The target is a DUF4363 family protein from Bacillaceae.

Target sequence: MNKLLVLCCFLFLTACTNQIGGKPFFEHIDKLEDGLDQPNWEELSIQAKELKKMYEKNKWKIQLLGDEGEYESLNESLNNLLATIKEEDALTTRMELATILTLFEDIYSL

Starting minibinder: QDLADFSDEELLELAEAYKEDGERQVREFAERNPGNPDLVRSVKKEMRRLVTPIILPFIEEVDRQRAAA

Backbone model:
């Protein structure tokens, strides 16, 4: 009985830590969204490439957490994000960021 | 049992087993509820909310072991 209660407390602490597991992605997305208010397209390109690199580095985790459709769509949307930034199109860039945010929220169960 | 006592291969096998079991349950629910895609999506989200905190500690331990190697 006491061990079960301690285990439950441990799981709650682990769950709180686990909910931060996607935090670097959400922070990068927030930075990109904020950057679109006064766009510096060169800086946005660098930030989007870093987001894609971080995705590629952690792809094995994302494949375990999400389903095939989600990470296939995420890969496509990250490539589209780079293309919209190259075109300097703020509206389509915001739309791709919203798609990417939704996919990460679904993958990390937010 | 400490997660550090498991190899990264064992941790990934456990994570995959939990993932597959959750996906199987959602598939069975969808088969019982054809024509209810919004409900199936809600059940899938709820199942993932249950499975994700189980799998994440395994993933984090794999990261820790690989960083230490």
């Amino acid at each position: 009985m006491n061990k079960l209660l301690v285990l439950c407390c441990f799981l709650f602490l682990t769950a709180c830590t686990n909910q931060i597991g996607g935090k670097p992605f959400f922070e990068h997305i927030d930075k990109l969204e904020d950057g679109l208010d006064q766009p510096n397209w060169e800086e946005l390109s660098i930030q989007a490439k870093e987001l894609k690199k971080m995705y590629e580095k952690n792809k094995w985790k994302i494949q375990l957490l999400g389903d095939e459709g989600e990470y296939e769509s995420l890969n496509e949307s990250l490539n589209n994000l780079l293309a919209t930034i190259k075109e300097e199109d703020a509206l389509t860039t915001r739309m791709e960021l919203a798609t990417i945010l939704t996919l990460f929220e679904d993958i990390y169960s937010l | 049992q400490d997660l550090a006592d498991f190899s990264d291969e064992e941790l990934l096998e456990l994570a995959e087993a939990y993932k597959e079991d959750g996906e199987r349950q959602v598939r069975e629910f969808a088969e019982r509820n054809p024509g209810n895609p919004d409900l199936v999506r809600s059940v899938k989200k709820e199942m993932r909310r249950l499975v994700t905190p189980i799998i994440l500690p395994f993933i984090e331990e794999v990261d820790r072991q690989r960083a230490a190697a």

All structures and binding outcomes described here are computed predictions, with no measurements behind them.

The first mutant, F58I, is predicted to bind better than the starting design. Neither side chain at this helix 2 position holds a steady contact with the target, so the benefit is probably indirect. Binder A15 and I55 now pack against target L64 and L65, respectively, while binder R48 trades its salt bridge with target D67 for a hydrogen bond to the L65 backbone. This mutant becomes the parent sequence, on which further edits are made and against which they are judged.

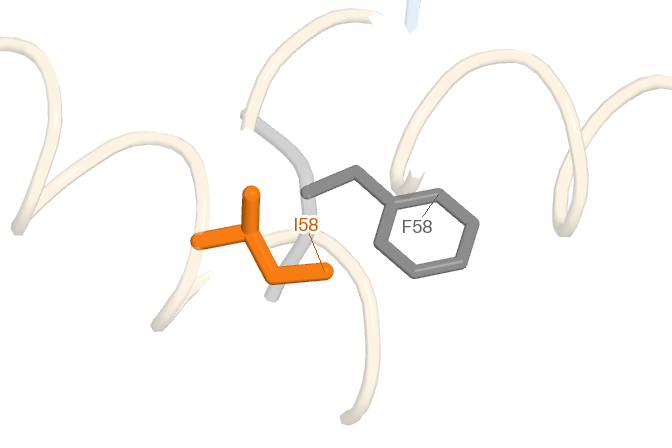
F58I, with the old side chain gray and the new one orange; target residues, blue in other close-ups, are too distant to appear. Each close-up shows one of several predicted models, with close polar atoms joined by dashes; the discussion ignores those that don't recur across predictions.

I54F+I55F is predicted to diminish binding sharply. In the parent sequence, these helix 2 residues graze target L11 and rest against target L65, respectively. The mutant cannot be placed reliably on the target, perhaps because adjacent aromatic rings are too bulky here.

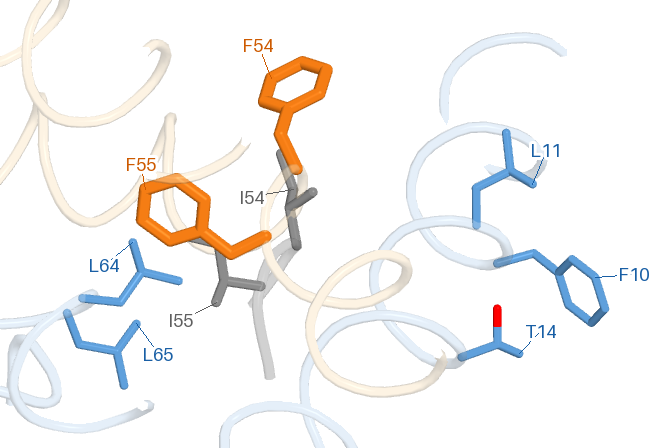
I54F+I55F with target F10, L11, T14, L64 and L65.

T52L, also in helix 2, is expected to hurt greatly. The threonine packs against target Y108 and S109 and hydrogen-bonds to S109, whereas leucine only brushes target L65. Salt bridges gained by binder K44 and R48 do not compensate, suggesting that this site prefers a small side chain with a hydroxyl.

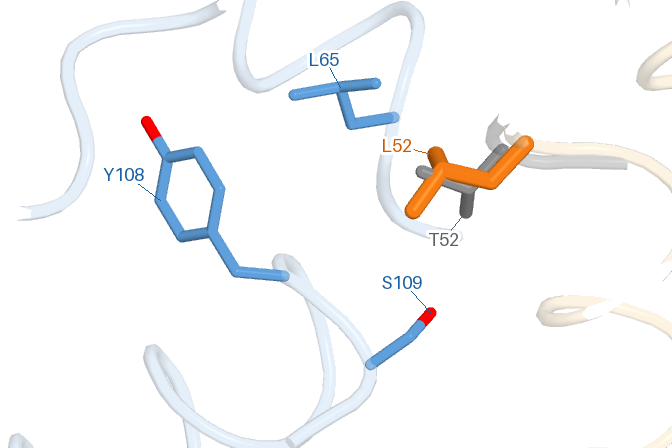
T52L with target L65, Y108 and S109, the old binder overlaid on the new pose.

With V62F, late in helix 2, the binder is predicted to bind more weakly. Both side chains lie against target W60, but the pose shifts, possibly to accommodate the larger ring.

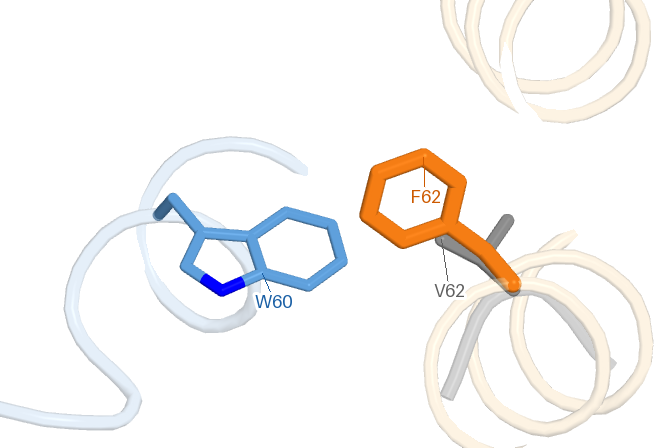
V62F beside target W60.

The helix 2 pair R48W+P53R is predicted to bind far worse. Binder R48 had formed a salt bridge with target E70 and hydrogen bonds to the backbone of target L65 and D106, while binder P53 only skimmed target T14. No dependable pose emerges. Tryptophan cannot reproduce arginine's charged network, a plausible cause, although the two edits cannot be separated.

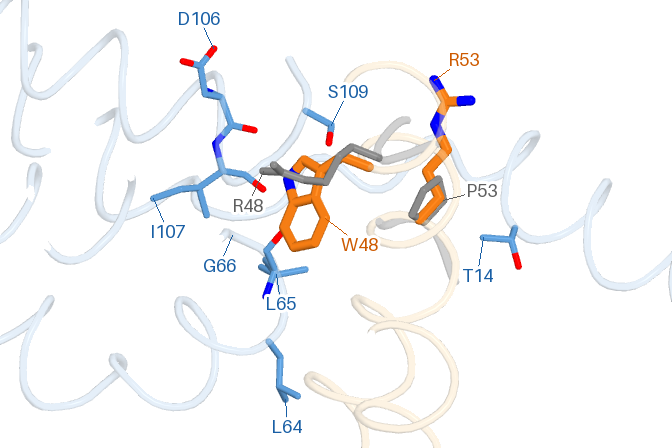
R48W+P53R overlaid on the earlier pose, near target T14, L65, D106 and S109.

A15I+R48L, spanning both helices, is predicted to diminish binding. Isoleucine touches target L64 less than the smaller alanine did. Leucine keeps the hydrogen bond from its own backbone to target S109 but gives up arginine's polar side-chain contacts. The pose moves, and in helix 1, binder L12 leaves target W60 while binder K19 loses hydrogen bonds to the target backbone.

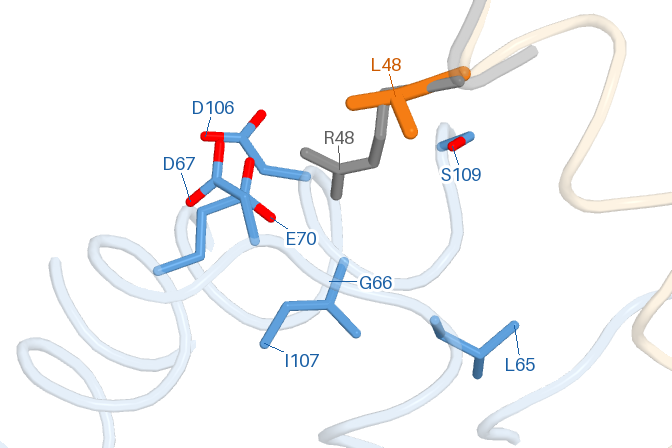
R48L near target L65, D67, E70, D106 and S109.

I59F, in helix 2, is predicted to boost binding. Phenylalanine meets the same target residues as isoleucine, W60, K61, L64 and L65, and may cover this largely nonpolar patch more fully. Binder R48 also regains its salt bridge with target D67, and binder L50 and T52 reach target F10 and N18, respectively. I59F joins F58I in the parent sequence.

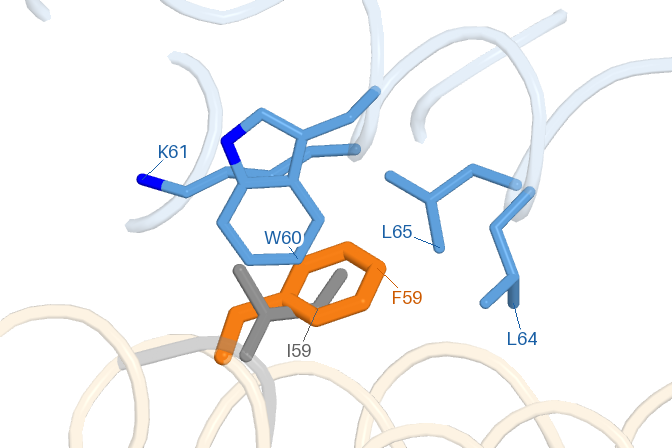
I59F with target W60, K61, L64 and L65, the old binder overlaid on the new pose.

The S42A mutant is predicted to bind worse. This helix 2 position has no lasting target contact before or after, yet the pose shifts, and binder L50, T52 and P53 lose their packing against target F10, N18 and T17. The contacts do not explain how the edit causes this movement.

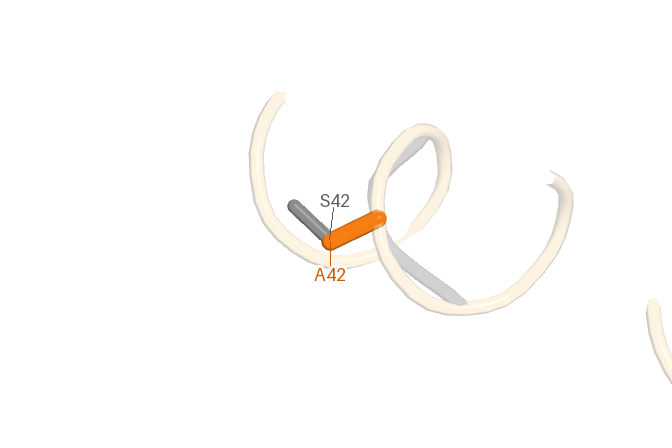
S42A, the old binder overlaid on the new pose, with no target residue near enough to draw.

D63A is expected to hurt binding severely. The aspartate, toward the end of helix 2, forms a salt bridge with target K61, and with alanine there the complex is no longer modelled with confidence. That charge pair probably helps anchor this end of the helix.

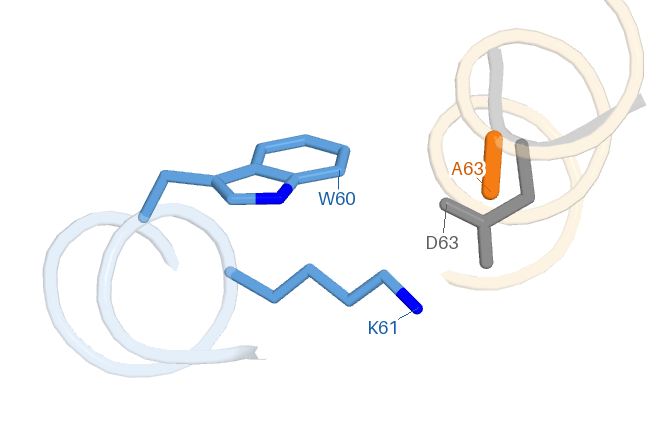
D63A overlaid on the earlier pose, beside target W60 and K61.

With L56A in helix 2, the binder is predicted to bind much more weakly. Leucine nestles against target T17, N18, G21 and Y108, whereas alanine makes only glancing contact with target Q19 and I20. Binder T52 also loses its hydrogen bond to target S109, so the leucine's bulk appears both to fill space and to keep the neighbouring turn seated.

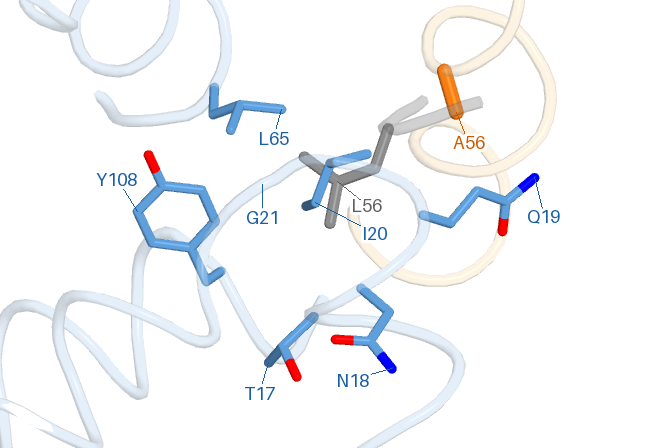
L56A among target T17, N18, Q19, I20, G21 and Y108.

R48M+D63R is predicted to bind far worse. Methionine removes the charge that paired with target D67 and E70, and arginine puts a positive charge where aspartate paired with target K61. No reliable pose is found, and either helix 2 edit could be responsible.

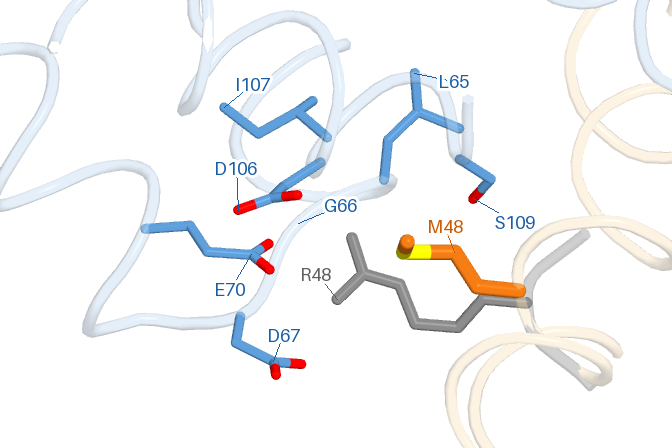
R48M overlaid on the earlier pose, near target D67, E70 and D106.

F59W is predicted to diminish binding greatly. Phenylalanine fits against target W60, K61, L64 and L65, but the tryptophan mutant has no trustworthy placement. Since isoleucine is accommodated and phenylalanine preferred, the site seems to have a size or shape limit that the indole exceeds.

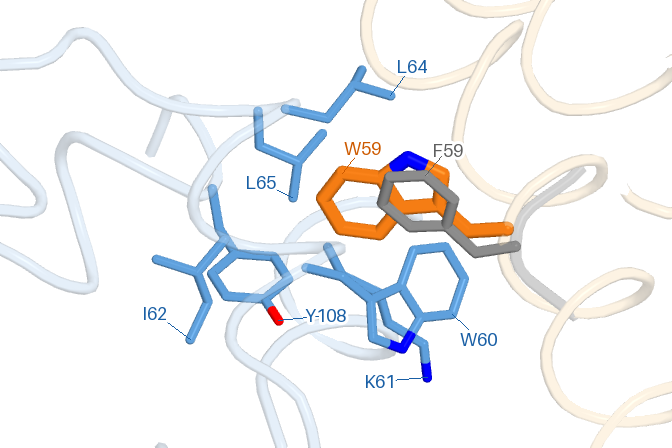
F59W overlaid on the earlier pose, among target W60, K61, L64, L65 and Y108.

P57E+E60D is predicted to bind more tightly. Neither helix 2 position had a steady target contact before; now binder D60 hydrogen-bonds to target Q19, which binder E57 lightly touches. In the shifted pose, binder P53 and L56 also pack against that target loop, although binder L50 leaves target F10. Replacing proline may make the helix more regular, but neither edit can be credited alone. Both enter the parent sequence.

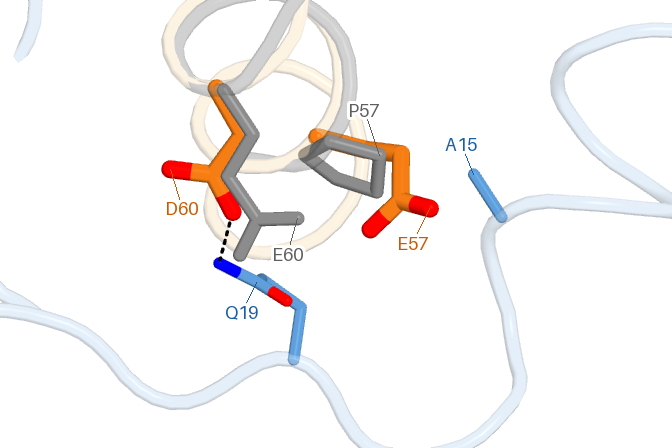
P57E+E60D with target A15 and Q19, the old binder overlaid on the new pose.

N36Q is predicted to leave binding essentially unchanged. Neither amide in this binder loop engages the target steadily, and the edit is not retained.

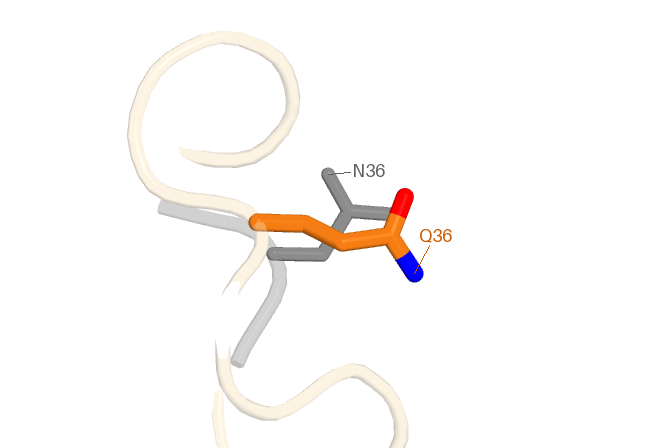
N36Q, with no target residue near enough to draw.

Q1H+R48K is expected to hurt considerably. At the binder's N-terminus, histidine loses a faint contact with target F10. In helix 2, lysine keeps the bonds to target E70 and the D106 backbone and packs against target I107, but lacks the salt bridge to target D67. Arginine's broader guanidinium group may span both acids better, though its contribution is not isolated.

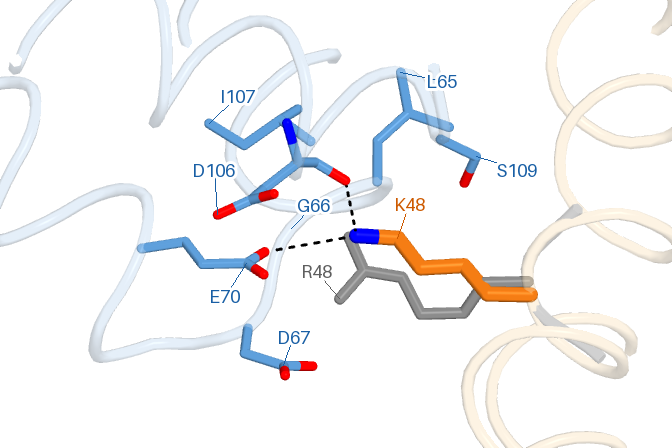
R48K near target D67, E70, D106 and I107.

F6L is predicted to bind about as well as the parent sequence. The pose shifts, but this binder loop position has no persistent target contact with either side chain, and the edit is not kept.

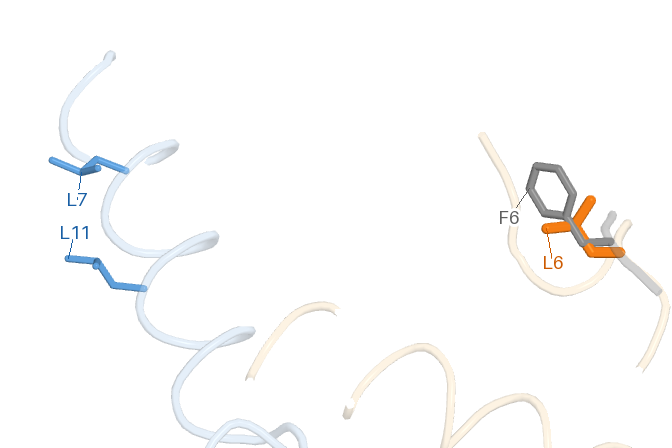
F6L with target L7 and L11.

The best design overall is F58I+I59F+P57E+E60D, which has a confidently modelled interface and is predicted to bind far better than the starting minibinder.

Final sequence: QDLADFSDEELLELAEAYKEDGERQVREFAERNPGNPDLVRSVKKEMRRLVTPIILEIFDEVDRQRAAA

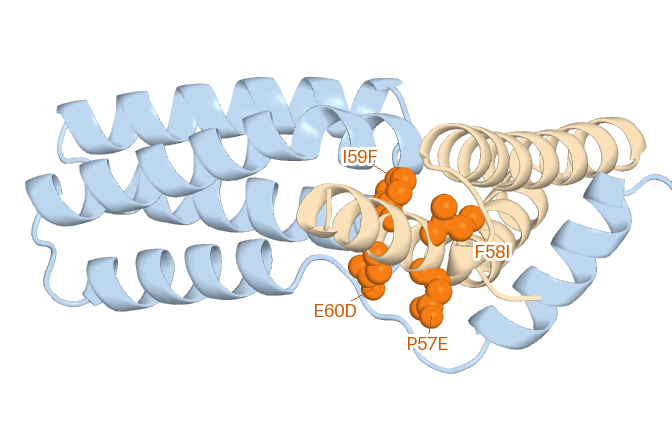
The final complex, with the target pale blue, the binder pale orange and side chains that differ from the start as orange spheres.

The predictions favor a binder whose helix 2 lays a closely fitted nonpolar face against target W60, L64, L65 and Y108. Binder F59 and L56 carry this packing alongside I55 and V62, while L12, A15 and K19 in helix 1 support it around target W60 and L64. Polar contacts border this face: arginine at binder position 48 for target D67 and E70, threonine at 52 for target S109, and aspartate at 63 for target K61. Binder D60, introduced together with E57, adds a hydrogen bond to target Q19.

The predictions disfavor extra bulk in the binder, whether tryptophan at 59, phenylalanine at 62 or paired phenylalanines at 54 and 55. They also disfavor trimming L56 to alanine, exchanging T52 for leucine and removing the charge of D63. Every mutant lacking binder R48 is predicted to bind worse, although each carries a second edit, so arginine remains the best-supported choice there.